# Tuning a nanobody against an S1 domain

The target is the S1 motif domain of polyribonucleotide nucleotidyltransferase from Koribacter versatilis: GKTYLGTVTRLADFGAFVEILPGTDGLLHISEVAEHRIKDVKDELHEGDQVLVKVLAVDGNRIKLSRK

The starting binder is a 126-residue nanobody: QVQLVESGGGLVQAGGSLRLSCAASGRISSIYLIGWYRQAPGKQRELVAAIVGEDDTEYGDFVKGRFTISRGNAKNTVYLQMNSLSVEDTAVYYCAAGVSWRAIKYFERADAIEYWGQGTQVTVSS

A model of the two together, with the target as the first chain:
Amino acid sequence: GKTYLGTVTRLADFGAFVEILPGTDGLLHISEVAEHRIKDVKDELHEGDQVLVKVLAVDGNRIKLSRK
Amino acid sequence: QVQLVESGGGLVQAGGSLRLSCAASGRISSIYLIGWYRQAPGKQRELVAAIVGEDDTEYGDFVKGRFTISRGNAKNTVYLQMNSLSVEDTAVYYCAAGVSWRAIKYFERADAIEYWGQGTQVTVSS
């Protein structure tokens, strides 16, 4: 659970990729963006946004993030 | 160390349907994205459908609800149900798997995907 101020680098239907450290991206899944259900990631986030995210899990090089 | 084997391609009349199958083997626990890409003669390989993570799905824009990707009872098998086929759907269809965040981040780009099957030809006659 460490918390980072990350930068959104790319959006997808299933979530957003967030750079939490130089060269290190994690995935902020759409289900983890807010406490309420979100229909479209693009309604909540844009590339370049700075977001406060928590690390949920690390699976090898795959880092899962949350805003909850 | 992921192997992918496609089946189900063939010749079909326009308006018809086909179901493609892909069996994955090897280090399948490492797969985060599995799906289908296609390449028509003279064109670049393009996304048809993919499952990301457990149950998130992505489709190419040209699919327009005609195709459905699904998992089989065994987690190592995926299907592509193709309905309302037209001559523009004629292509080699490839099963593909991504294991890295690069592949998942850029899933619509074939050059980012790590593992590929041999391809199965789908030919739609008018």

The site is a face of strands with neighboring loops. The target's F17 and L27, on strands, and F14, in a loop, offer hydrophobic surface, while its R10, D13, D25, H29 and R62 supply charged and polar groups. The nanobody meets R62 with CDR1, covers F14 and H29 with CDR2, and stretches CDR3 from R62 across F17 to R10.

Residues are numbered sequentially along each chain, without an antibody numbering scheme. Each variant is built from the current lead and compared with it. All structures and outcomes here are computed predictions, and none has been checked by experiment.

## CDR3 and the charged rim

The first variant combines Y106I and E108G. Both original residues engage the target's R10, Y106 by lying against it and E108 through a salt bridge. The variant ranks far worse than the start and has no reliable predicted pose. A likely reason is that the arginine loses an aromatic neighbor and a countercharge together, though their shares cannot be separated.

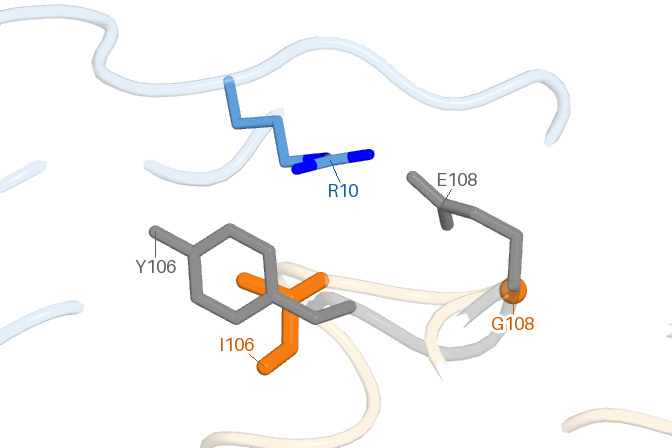
Y106I and E108G are overlaid on the earlier pose near R10, with old side chains gray, new ones orange and target residues blue. Each close-up shows one of several predicted models, with close polar atoms joined by dashes; the description keeps to bonds found in a majority of the models.

Next come S30M, E58R and I104V, one in each CDR. S30 has a backbone hydrogen bond to target R62, E58 sits against target D13 and F14, and I104 touches target F14 and F17. Predicted affinity falls sharply, and the binder's placement becomes uncertain. An arginine beside acidic D13 looks attractive on charge alone, but its bulk, the shorter valine or the new methionine may outweigh any benefit.

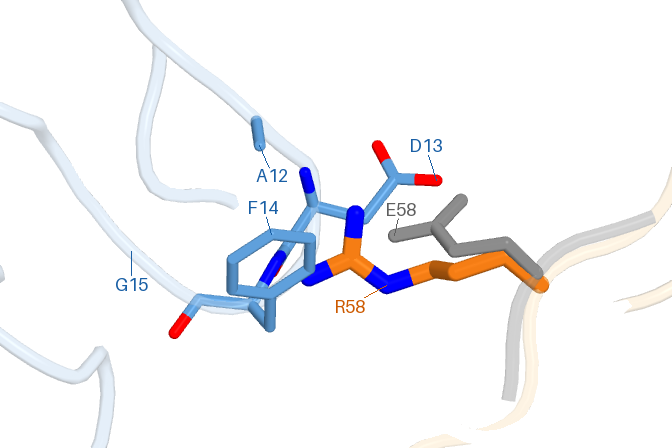
E58R is laid onto the earlier pose beside target D13 and F14.

## Over the hydrophobic center

W101L and F107Y alter two CDR3 aromatics. W101 rests on the target's F17, L27 and R62, and F107 on its F14. This pair ranks worse, with no pose dependable enough to read contacts from. Leucine offers less surface and tyrosine brings a hydroxyl to a nonpolar contact, but this variant alone cannot say which matters.

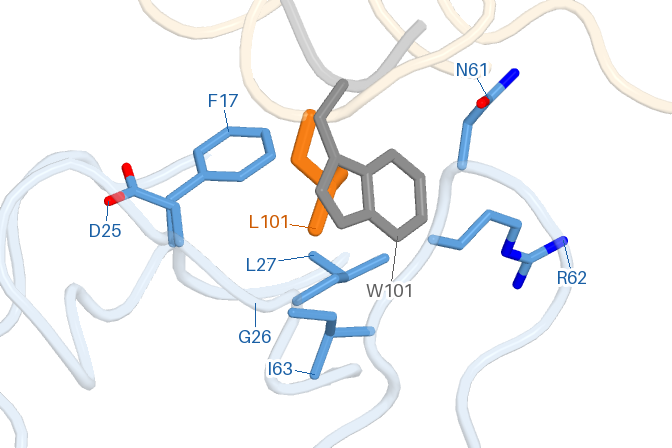
W101L is shown with target F17, L27 and R62.

Another variant pairs E58F, at the contact with target D13 and F14, with W101K, which replaces the ring over target F17 and L27. The result is a large drop in predicted affinity and an unresolved binding mode. Putting a charged lysine over hydrophobic surface is plausibly costly, and a phenyl ring may also fit poorly at 58.

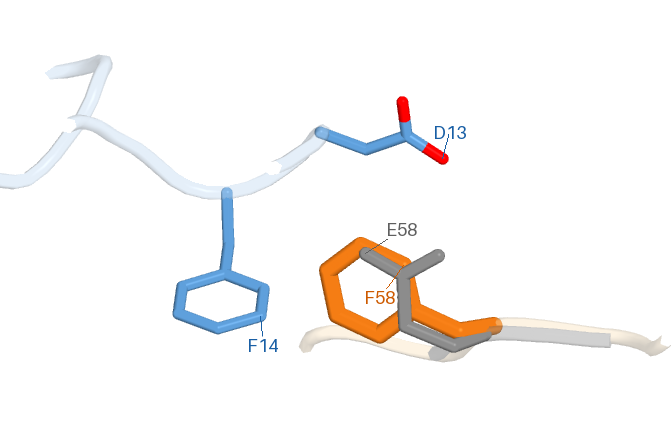
E58F is superimposed on the earlier pose next to target D13 and F14.

W101L returns alongside Y32Q and V99I. All three original residues reach target R62, Y32 and W101 by packing and V99 by a backbone hydrogen bond. The combination ranks better and becomes the current lead.

Q32 still lies against R62, while I99 has no lasting target contact. L101 keeps target F17 and touches D25 in place of L27 and R62, and the binder's I104 loses its contact with target F14. These changes do not readily explain the gain. They do show that tryptophan is dispensable at 101, which casts some suspicion on the earlier F107Y.

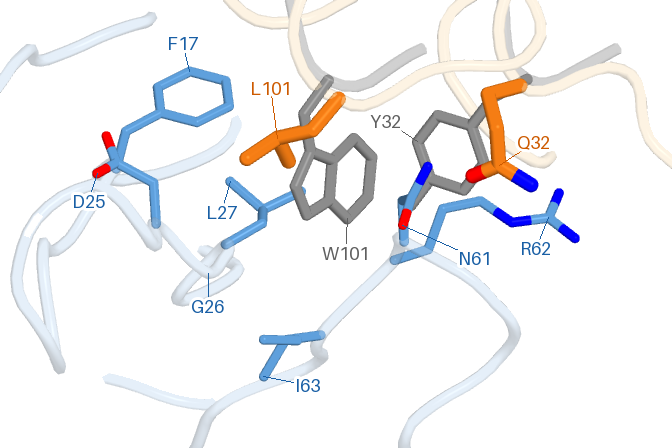
W101L and Y32Q appear among target residues including F17, D25 and R62.

## The flanking arginines and the surface between them

Q32Y restores the tyrosine beside target R62, while E108Y replaces the acid paired with target R10. The variant ranks far below the current lead, and its pose is unreliable. Since the starting design accommodates Y32, the missing salt bridge is the likelier cause.

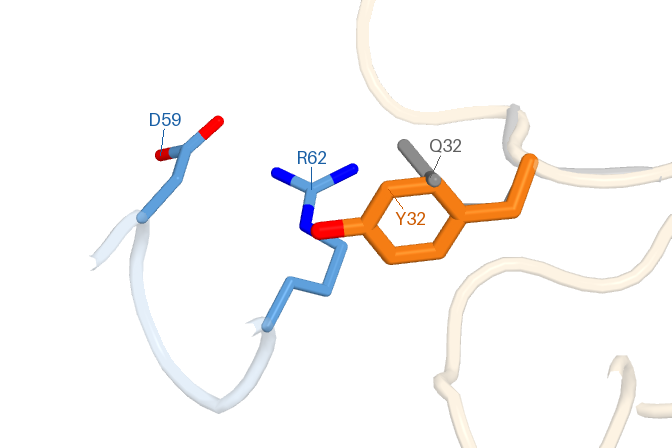
Q32Y is placed on the earlier pose near target D59 and R62.

E58M removes a negative charge close to the target's acidic D13, and I99T changes a residue with no stable partner. Predicted affinity falls. M58 still touches target D13 and F14, and T99 gains a backbone hydrogen bond to target N61. Both changes look harmless or helpful, so the contacts leave this loss unexplained.

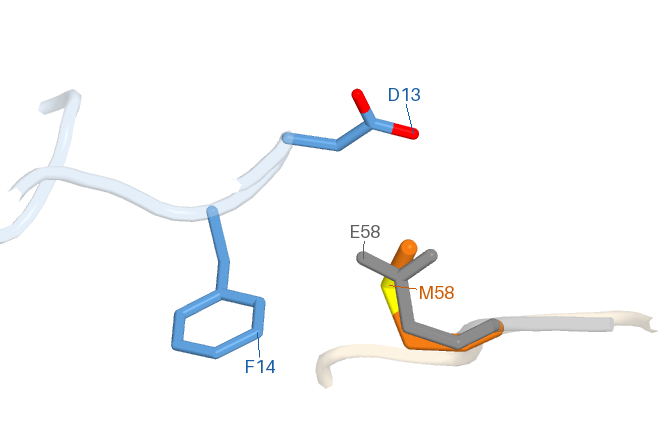
E58M is shown beside target D13 and F14.

S29P and I99D change two binder residues that make no consistent target contact, and Y106V replaces the ring against target R10. Together they rank much worse, leaving no trustworthy pose. Valine may cover the arginine poorly, although a proline in CDR1 or a new charge in CDR3 could also disturb the loops.

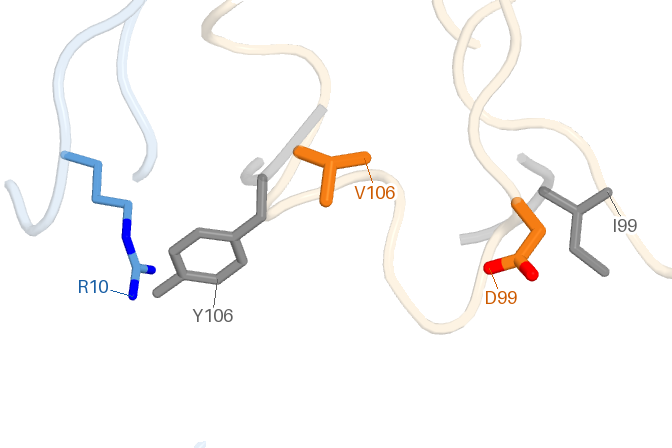
I99D and Y106V are drawn with target R10.

I104L and F107I keep both positions hydrophobic but change their shapes. In the current lead, I104 sits on target F17 and F107 on target F14. This variant ranks worse. L104 still reaches F17, whereas I107 no longer holds a contact, suggesting that F14 is better served by an aromatic ring at 107.

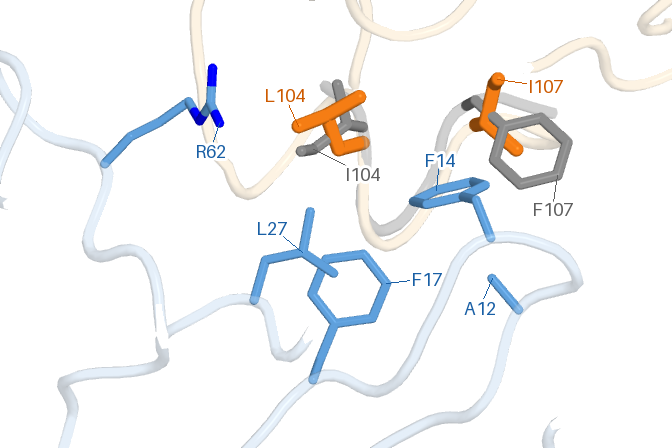
I104L and F107I are shown with target F14 and F17.

Q32W and E108D act at opposite flanks, where Q32 leans on target R62 and E108 pairs with target R10. Predicted affinity rises, and both mutations are carried forward in the current lead. W32 lies against R62, and D108 preserves the salt bridge. A broad indole can make a good partner for arginine's flat cationic group, and the shorter acid may lose less flexibility on pairing. Either could account for the gain.

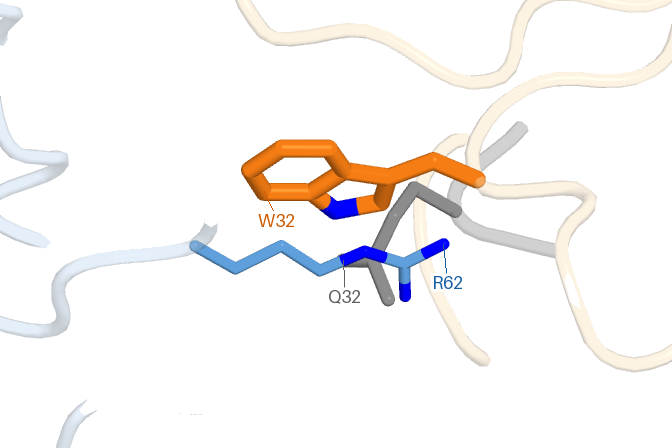
Q32W is pictured next to target R62.

## Around the target's F14 and F17

W32Q, I104L and F107P change the residues resting on target R62, F17 and F14, respectively. The variant ranks far worse and cannot be placed with confidence. It gives up two aromatic side chains, and proline also constrains the CDR3 backbone, so several causes are plausible.

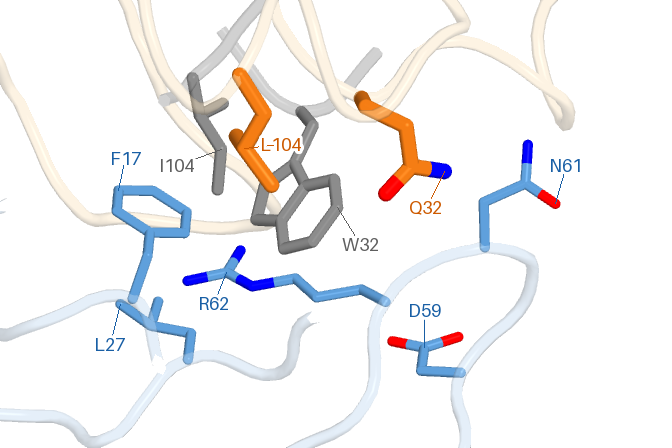
I104L and W32Q appear with target F17, L27 and R62.

The next set is V52W, I104R and R109E. V52 touches target F14 and I104 touches target F17, while R109 has no regular partner. Predicted affinity drops steeply, with no clear pose. Tryptophan may crowd the space that valine fills, and arginine brings charge to a nonpolar contact. The charge reversal at 109 could also act indirectly.

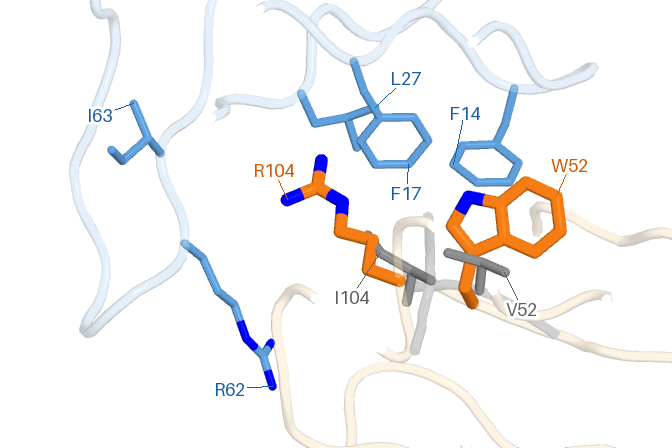
I104R and V52W are overlaid on the earlier pose near target F14 and F17.

L101D replaces the leucine lying against target F17 and D25, and R109K makes a conservative swap away from the direct contacts. The pair ranks far worse. There is no dependable geometry to inspect, but L101D is the stronger suspect because it would strip hydrophobic cover from F17 and set one acid beside another.

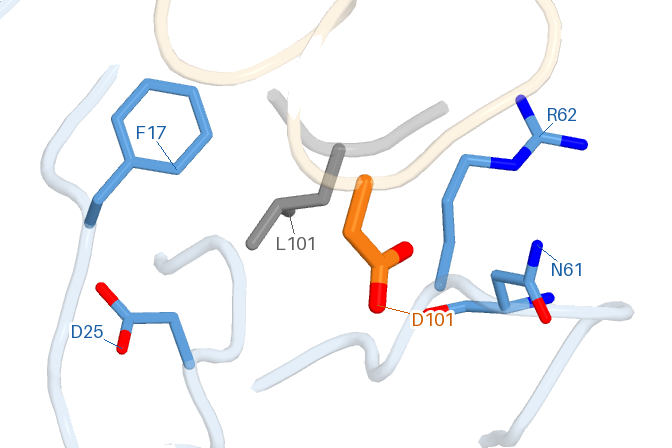
L101D is shown near target F17 and D25.

E58R now appears with L101V. In the current lead, E58 touches target D13 and F14 and hydrogen-bonds to the D13 backbone, while L101 covers target F17 and D25. Predicted affinity falls a long way, and the pose is uncertain. Both variants carrying R58 fare badly, hinting that arginine fits poorly there, though valine may also be too short at 101.

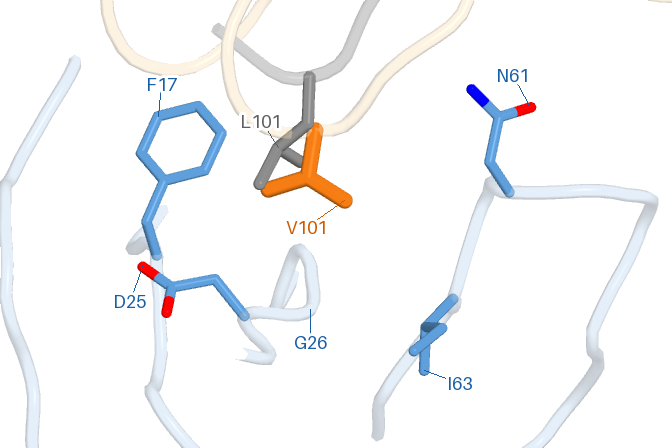
L101V is drawn with target F17, D25 and G26.

S29D, I104L and Y106H span the site. The binder's S29 only grazes target R62, I104 contacts target F17, and Y106 lies along target R10. This variant ranks much worse, without a settled binding mode. Histidine's smaller, more polar ring may suit the arginine less well than tyrosine, but the other two mutations could contribute.

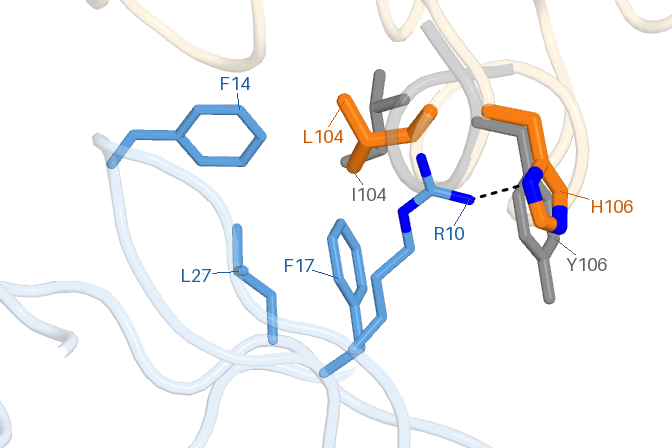
I104L and Y106H are shown with target R10 and F17.

D56E, I104L and F107Y are all chemically conservative. D56 touches target F14 and hydrogen-bonds to target H29, while I104 and F107 meet target F17 and F14. The loss in predicted affinity is large, and no convincing pose emerges. An extra methylene, a shifted branch and an added hydroxyl may together upset a close fit. Every variant containing I104L ranks lower, though it never appears alone.

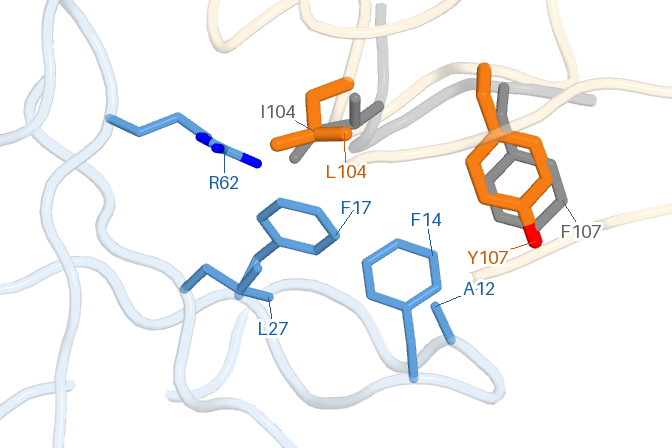
I104L and F107Y are pictured with target F14, F17 and L27.

E58I and L101M replace the acid beside target D13 and F14 and the leucine over target F17 and D25. The variant ranks better and takes over as the current lead.

I58 keeps the F14 contact, giving up both the hydrogen bond to D13 and the like-charge pairing with it. M101 retains F17 and D25 and also reaches target G26, while the binder's K105 now nestles against D25. Relief of repulsion and methionine's flexible reach are both plausible reasons. The earlier E58M variant also removes the charge yet ranks worse, so neutralizing 58 does not guarantee a gain.

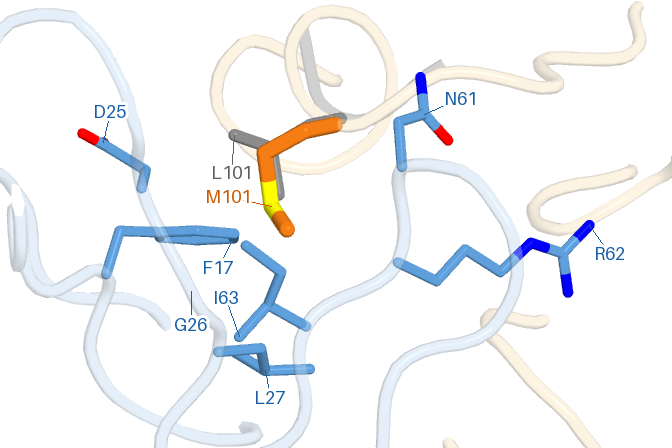
L101M is shown among target F17, D25, G26 and L27.

Y106H and F107I change the neighboring rings that meet target R10 and F14. Predicted affinity falls heavily. H106 forms a hydrogen bond to R10 in place of tyrosine's packing, and the binder's I99 gains a backbone hydrogen bond to target N61. However, both I107 and I58 lose touch with F14. The new polar contacts apparently cannot make up for the lost packing.

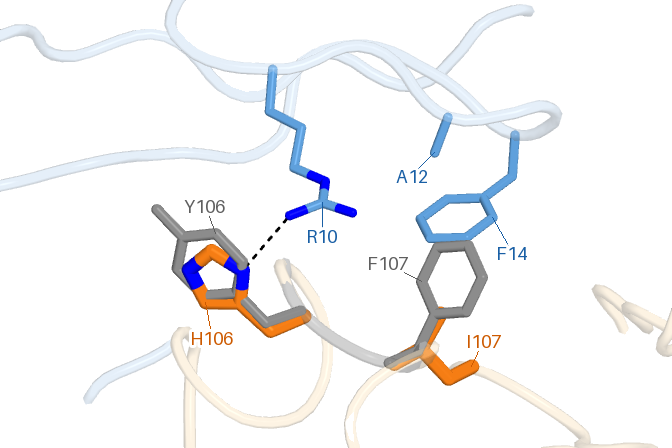
Y106H and F107I appear with target R10, A12 and F14.

## The interface as a whole

The best design overall is the lead produced by E58I and L101M. It differs from the start by Y32W, E58I, V99I, W101M and E108D, ranks far better, and has a confidently predicted interface.

Its sequence is: QVQLVESGGGLVQAGGSLRLSCAASGRISSIWLIGWYRQAPGKQRELVAAIVGEDDTIYGDFVKGRFTISRGNAKNTVYLQMNSLSVEDTAVYYCAAGISMRAIKYFDRADAIEYWGQGTQVTVSS

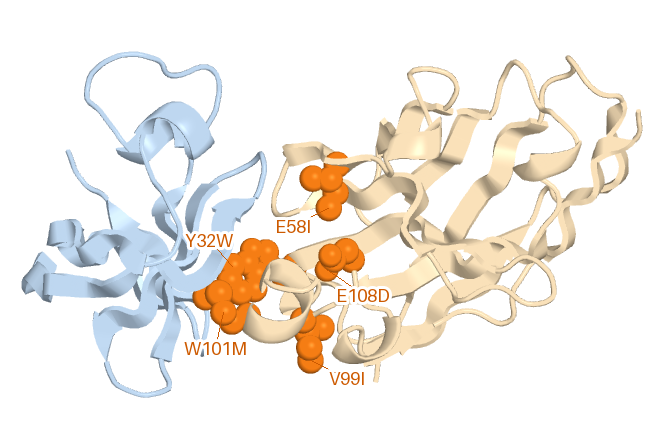
The final complex shows the target in pale blue and the binder in pale orange, with side chains that differ from the start as orange spheres.

The predictions favor a binder that covers the target's two phenylalanines with well-fitted hydrophobic side chains. V52, I58 and F107 gather around target F14, and M101 and I104 cover target F17. Position 107 appears to need its ring, whereas 101 accommodates tryptophan, leucine or methionine.

Around that center, the predictions favor tyrosine at 106 and an acid at 108 for target R10. Target R62 is met by W32 and by backbone hydrogen bonds from binder residues 30 and 31. D56 hydrogen-bonds to target H29. K105, which is never varied, forms a salt bridge with target D25, hydrogen-bonds to target T9 and R10, and adds cover for F17.

The predictions disfavor variants that put charge at 101 or 104, arginine at 58 or great bulk at 52, and those that give up Y106, F107 or the acid at 108. Because the mutations always come in groups, these preferences are inferences. They point toward keeping the aromatic packing and salt bridges intact while adjusting the fit at 32, 58 and 101.